Nanobody designs against an IraD/Gp25-like domain-containing protein

The target is an IraD/Gp25-like domain-containing protein from Gammaproteobacteria: MDKNFLGNGVNYPFSFSKGIVKSSEGDDLIAQSIMQILSTRKGERVMRPDYGCGINELVFEANNTALATQFEFLVQDAIGKFEPRVELTSVRVEKDAHNGNQLNICLEYIVKAVNSSRNLVYPFYLQGTSS

The starting nanobody, our first template, numbered sequentially along its chain: DVQLVESGGGSVQAGGSLRLSCAASGRTSGINGFAWFRQAPGKEREFVVAIRRSDGDTSYADSVKGRFTISVDNAKDTVYLQMNSLKPEDTAVYYCAANGLRRRGGGTQSYWGLGTQVTVSS

Folding the sequences together gives this model.
Amino acid sequence: MDKNFLGNGVNYPFSFSKGIVKSSEGDDLIAQSIMQILSTRKGERVMRPDYGCGINELVFEANNTALATQFEFLVQDAIGKFEPRVELTSVRVEKDAHNGNQLNICLEYIVKAVNSSRNLVYPFYLQGTSS
Amino acid sequence: DVQLVESGGGSVQAGGSLRLSCAASGRTSGINGFAWFRQAPGKEREFVVAIRRSDGDTSYADSVKGRFTISVDNAKDTVYLQMNSLKPEDTAVYYCAANGLRRRGGGTQSYWGLGTQVTVSS
């Protein structure tokens, strides 16, 4: 029996002292790979010019609903091409509620080797607005 | 699930026009956006245009802006791409794509057609 809390039988609150659940090292590496793909501009790697994601060409675009739709397609294409260990089950791109220059790329995916569902939110910042 | 079938491809001379169609069938009520992509021989698949179904908001690649127009007939679940002033560099297989909301839990799933060939001769 885990004895992390005081008293007898209170089911709440646990686990804050262990705020980070020990994750699988394989899952961490896959998440890092996904973030690397999304953060790399195509052509940035001289020896691998096709690697990366097309969203990085769009930093000067206006933040409208069609751009979010475009991002969803580009993210699906890049992850499908460069991260074969996952199956994307959802890609949703939403404007951030508080920052008009930010899009939130929300991914759900299955790690194929262990058939395990995971989530990742990747913030993307547009550069086209001046003040 | 959603099935997408493209049609309208073919051969034209430079400066000509073509109109592509993409008929969606299946669980089309959950589709929130459509896009066209294209892939030329020896090149990576590239974005052409997207449209959000609910408000008609559009985003075009710079290479086609002013020449191509996307539209949607929501009653027929059909997306169109009007291609004017065609150039030899527009030669490619054109793919229709759709994003749909998952029935449970939110999020988006993408569906792709098999493509239709467009050839523009000089």

Every structure and outcome here comes from computer prediction, and nothing has been measured in a lab.

1. We begin with G107P, in the nanobody's CDR3, where the glycine only grazes target S90 and R92. The swap is predicted to be harmful. The design has no reliable placement on the target, perhaps because proline restricts a loop that, in this sequence, needs flexibility.

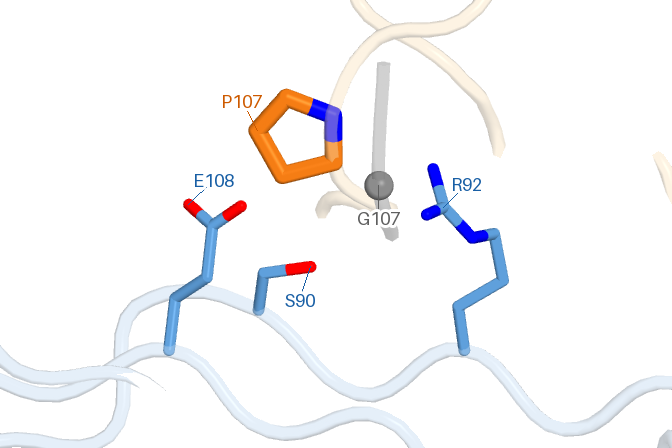
G107P near target S90 and R92, with the old side chain in gray, the new in orange and target residues in blue. In every panel, a dashed line is a polar contact in that particular model; the text follows the consensus of the predictions, so the two can differ.

2. Next comes A50F/D57Y/G107P. In CDR2, A50 lightly touches target A66, T69 and Q70, while D57 rests on target N64 and hydrogen-bonds to T65. This design is a much poorer predicted binder, and its position is uncertain. The aromatic rings may crowd the target helix, though the proline is also suspect.

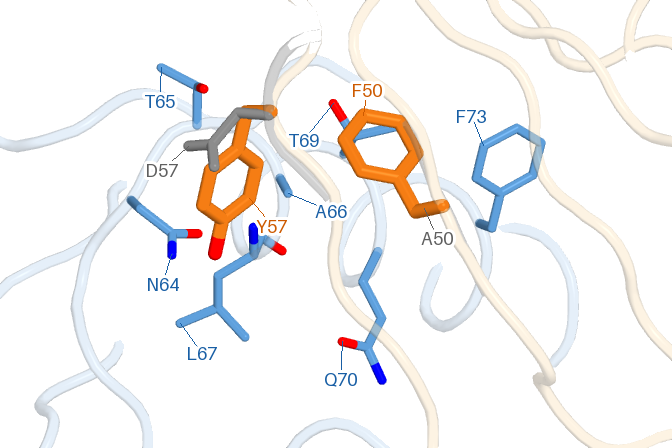
D57Y and A50F overlaid on the template's pose, beside target N64, T65, A66 and Q70.

3. D57E/N99W/R102Y changes that same aspartate and two CDR3 residues. N99 hydrogen-bonds to target E72 and lies against F73, and R102 bonds to the backbone of target T89. The calculation disfavors the combination and offers no dependable complex. Disturbed hydrogen bonds could be responsible, but we cannot single out one swap.

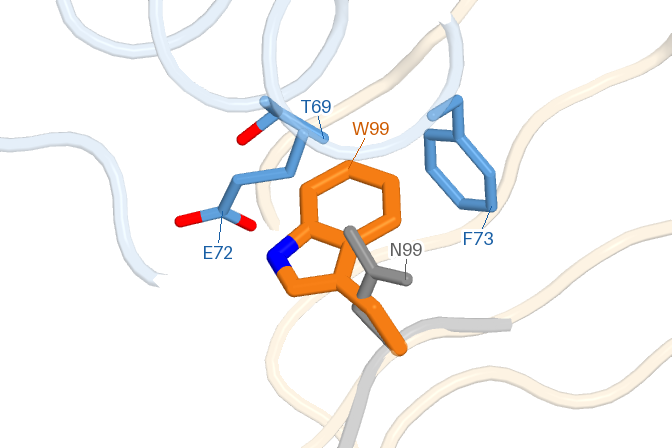
N99W overlaid on the template's pose, near target T69, E72 and F73.

4. In I51M/R52M/G107R, CDR2's I51 has no lasting target contact, R52 leans on target T65, and G107 skims target S90 and R92. The design is predicted to bind more weakly. Its docking is unresolved, so repulsion between the new arginine and target R92 is only one possibility.

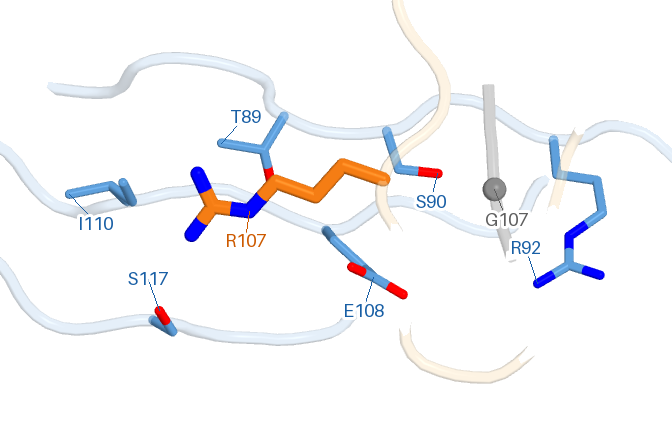
G107R overlaid on the template's pose, near target S90, R92 and E108.

5. R52M/R102M/G106S replaces the arginines touching target T65 and T89, plus a CDR3 glycine that brushes target S90 and R92. Together they are predicted to impair binding severely. No trustworthy arrangement emerges, possibly because methionine cannot supply arginine's side-chain hydrogen bonds.

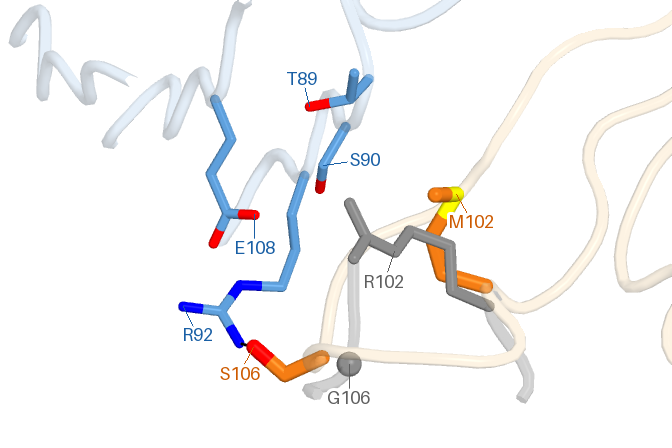
R102M and G106S beside target T89, S90 and R92.

6. Now take F34L, at a CDR1 position with no consistent target contact. It is predicted to be harmless, and the template stays. Leucine also keeps clear of the target. Binder T108 gains a hydrogen bond to target Q76, while CDR3 loses bonds to target E72, T89 and V91, so those contacts do not readily explain the even result.

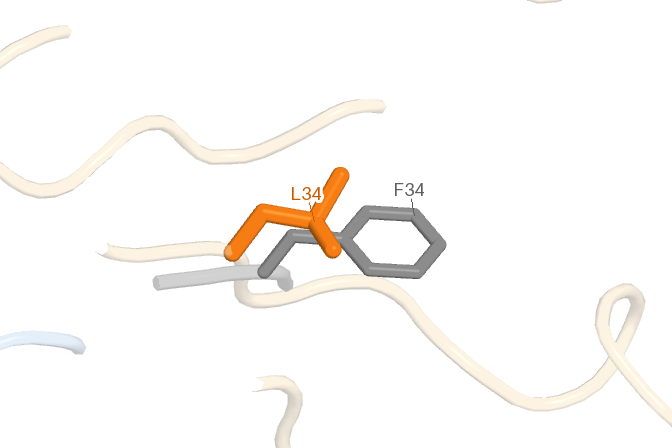
F34L, with no target residue near enough to draw.

7. R52S/D57N/T108E alters both of these CDR2 contacts with target T65, along with T108, which hydrogen-bonds to the backbone of target V91. We get a poorer predicted binder with no well-defined placement. Disturbing both loops at once may leave too little to anchor it.

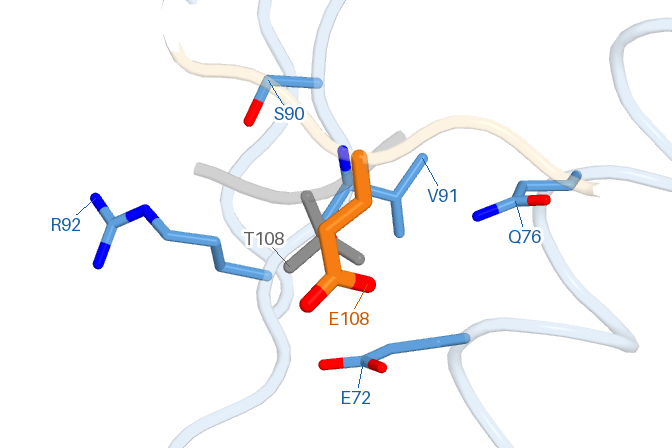
T108E among target E72, Q76, V91 and R92.

8. F34W returns to the phenylalanine that makes no regular contact with the target. The swap is disfavored by the calculation, which cannot place the design reliably. Since leucine is tolerated, tryptophan may be too bulky for the nanobody's own packing.

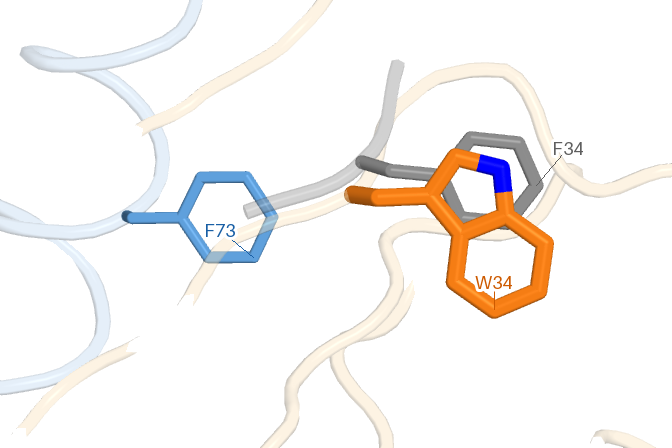
F34W with target F73.

9. With S59E we change a CDR2 serine that sits against target A66 and hydrogen-bonds to Q70. This is predicted to be very harmful, and no convincing complex remains. A longer, charged side chain probably fits poorly where a small hydroxyl meets the helix.

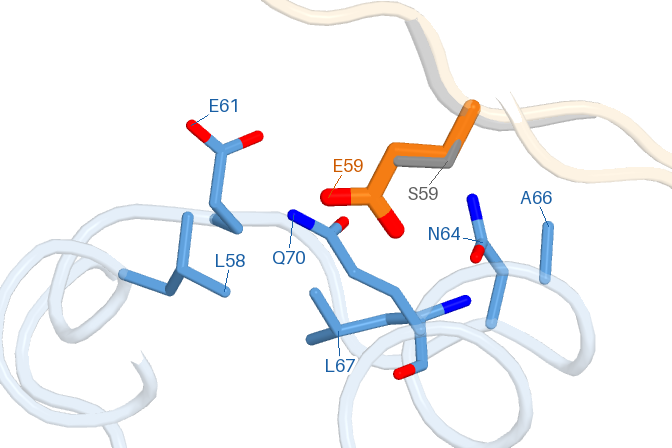
S59E overlaid on the template's pose, near target E61, A66 and Q70.

10. G107P/T108V/S110I lies wholly in CDR3. G107 grazes target S90 and R92, T108 bonds to the backbone of target V91, and S110 just reaches target Q76. The design is predicted to bind much more tightly and becomes the template. The nanobody shifts: V108 packs against target L88 and T89, I110 against target F73, Q76 and D77, and P107 has no persistent contact. Binder A50 now meets target F73, and N99 and G100 bond to target Q76, although earlier bonds to target T65, E72 and T89 go. Added hydrophobic packing is the likely gain. No swap earns separate credit, but notice that a proline disfavored alone is accommodated in this company.

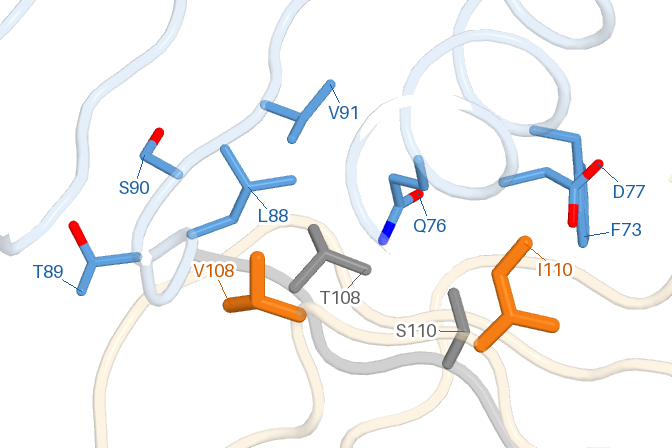
T108V and S110I, with the earlier binder overlaid on this design's pose, near target F73, Q76, D77, L88 and T89.

11. R52S now comes alone, replacing an arginine that hydrogen-bonds to target T69 and the backbone of T65. It is predicted to impair binding. Serine still touches target T65 but seems too short to keep those bonds. Despite some new contacts elsewhere, binder A50 also loses target F73, and G100 loses Q76.

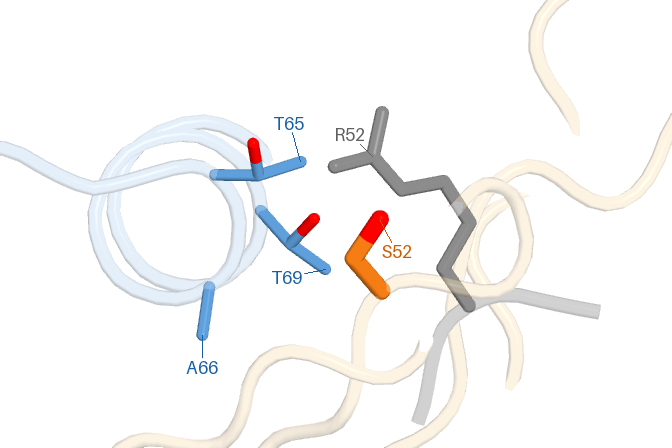
R52S beside target T65, A66 and T69.

12. Q109D changes a CDR3 glutamine in faint contact with target Q76. The result is a poorer predicted binder. Aspartate's contact is equally faint, but binder N99 and G100 lose their bonds to target Q76, and L101 leaves target E72. The added charge may unsettle the loop.

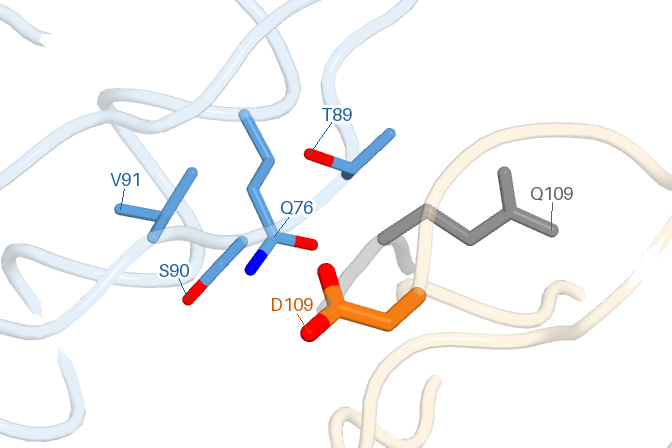
Q109D, with the template overlaid on this design's pose, near target Q76 and V91.

13. In T58Y/A98L/L101G, CDR2's T58 brushes target A66 and CDR3's A98 brushes target F73. L101 packs against target E72 and V91 and pairs with the V91 backbone. The calculation strongly disfavors this design. The enlarged residues gain nothing, G101 lets go, and the backbone bonds from binder G100 to target Q76 and binder R103 to target T89 vanish. Losing leucine is the plausible cause, though it is not tested alone.

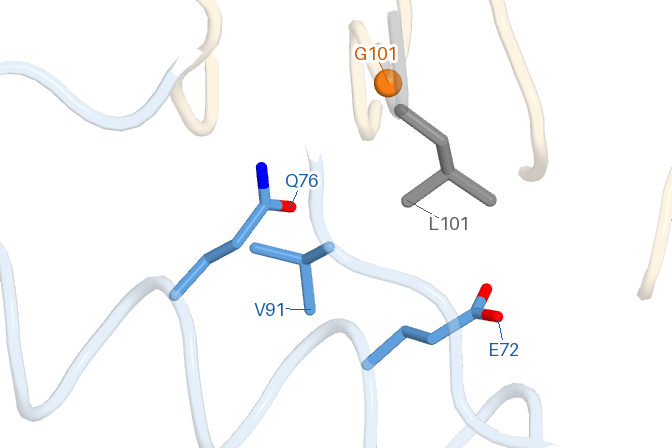
L101G near target E72, Q76 and V91.

14. T58A acts on that same threonine at the edge of target A66. It is predicted to be helpful, and we carry it forward as the template. Alanine touches A66 just as lightly, so the contacts leave the benefit unexplained.

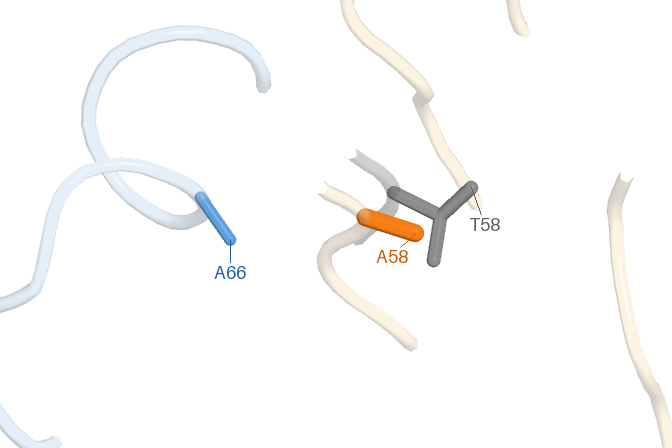
T58A beside target A66.

15. Consider D57S/G100T/R103Y. D57 hydrogen-bonds to target T65 and A66, and G100's backbone bonds to target Q76. R103 forms a salt bridge with target E87 and pairs with the T89 backbone. The combination is predicted to improve binding and becomes the template. S57 simply rests on target A66, T100 and Y103 keep the backbone bonds, and binder R52 gains packing against target T65. The salt bridge appears dispensable here. Threonine might steady the loop, but we cannot apportion the gain.

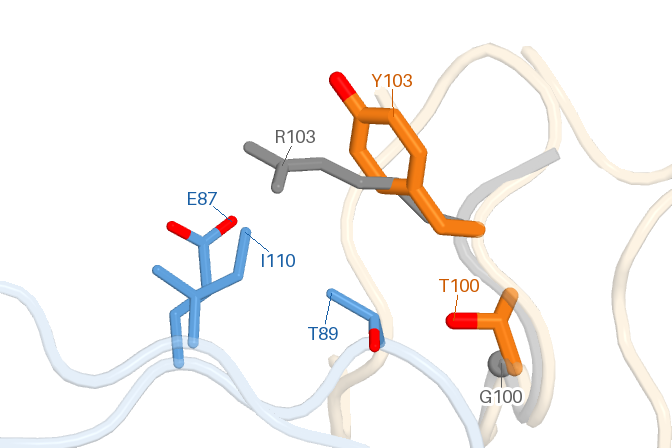
R103Y and G100T with target E87, T89 and I110.

16. R102D reverses the charge of an arginine lying against target R92, another positive residue. Predicted binding is essentially unchanged, so we keep the template. Aspartate only skims target T89 and S90, and relief from repulsion may be offset by lost packing.

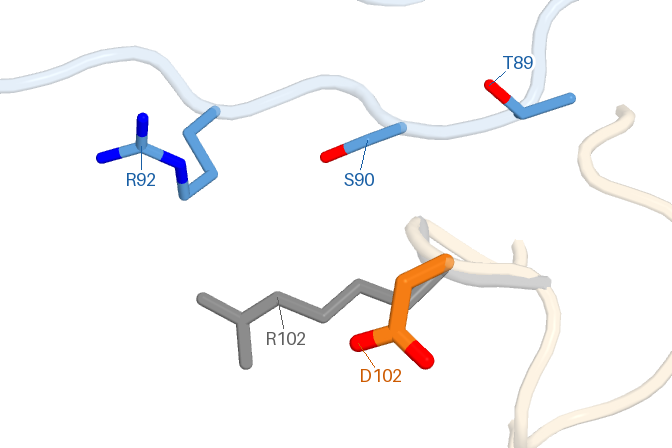
R102D near target T89, S90 and R92.

17. G33D/A50T/R52N spans CDR1 and CDR2. G33 grazes target F73, A50 packs against that ring, and R52 lies along target T65 and T69, hydrogen-bonding to the latter. This design is predicted to bind far more weakly. The nanobody moves, with D33 against target F73, T50 against T69, and N52 out of contact. Placing a charge on the hydrophobic ring and losing arginine's reach may both contribute.

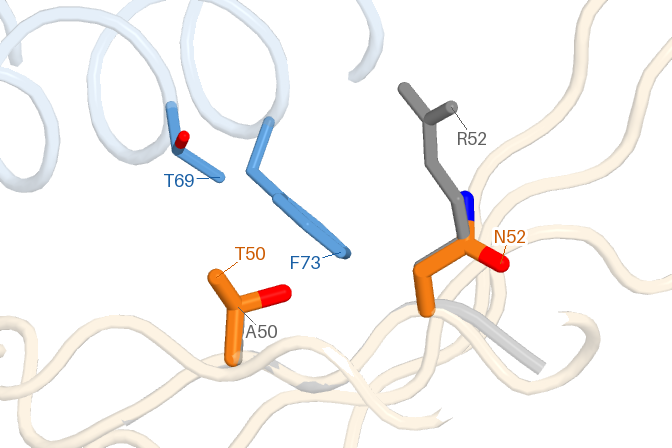
A50T and R52N, with the template overlaid on this design's pose, near target T69 and F73.

The best design overall is number 15, which carries D57S/T58A/G100T/R103Y/G107P/T108V/S110I. It is a much better predicted binder than the start, with a confidently modelled interface: DVQLVESGGGSVQAGGSLRLSCAASGRTSGINGFAWFRQAPGKEREFVVAIRRSDGSASYADSVKGRFTISVDNAKDTVYLQMNSLKPEDTAVYYCAANTLRYRGGPVQIYWGLGTQVTVSS

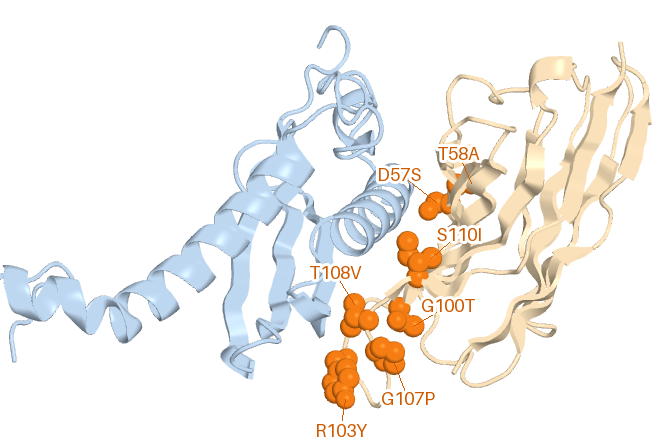
The final complex, with the target pale blue, the nanobody pale orange and the changed side chains as orange spheres.

So what does this target want? The predictions favor a largely hydrophobic pocket around its helical F73, supplied by binder A35, F37, A50 and I110, with F47 against target Q70 and L74. Along that helix, they favor a long hydrogen-bonding arginine at binder position 52 and small residues at 57 to 59, including the serine that bonds to target Q70. Binder N99 and the backbone of T100 hold target Q76.

At the target's strand, the favored designs pair backbone with backbone, binder 101 to target V91 and binder 103 to target T89, supported by hydrophobic L101 and V108. Charge matching seems less important there, since binder 102 tolerates either sign.

The calculations argue against shortening binder R52, placing acids at 59 or 109, putting tryptophan at 34, and introducing P107 alone. More tentatively, because these swaps come only in groups, they disfavor stripping L101, adding bulk at 50 and putting a charge against target F73.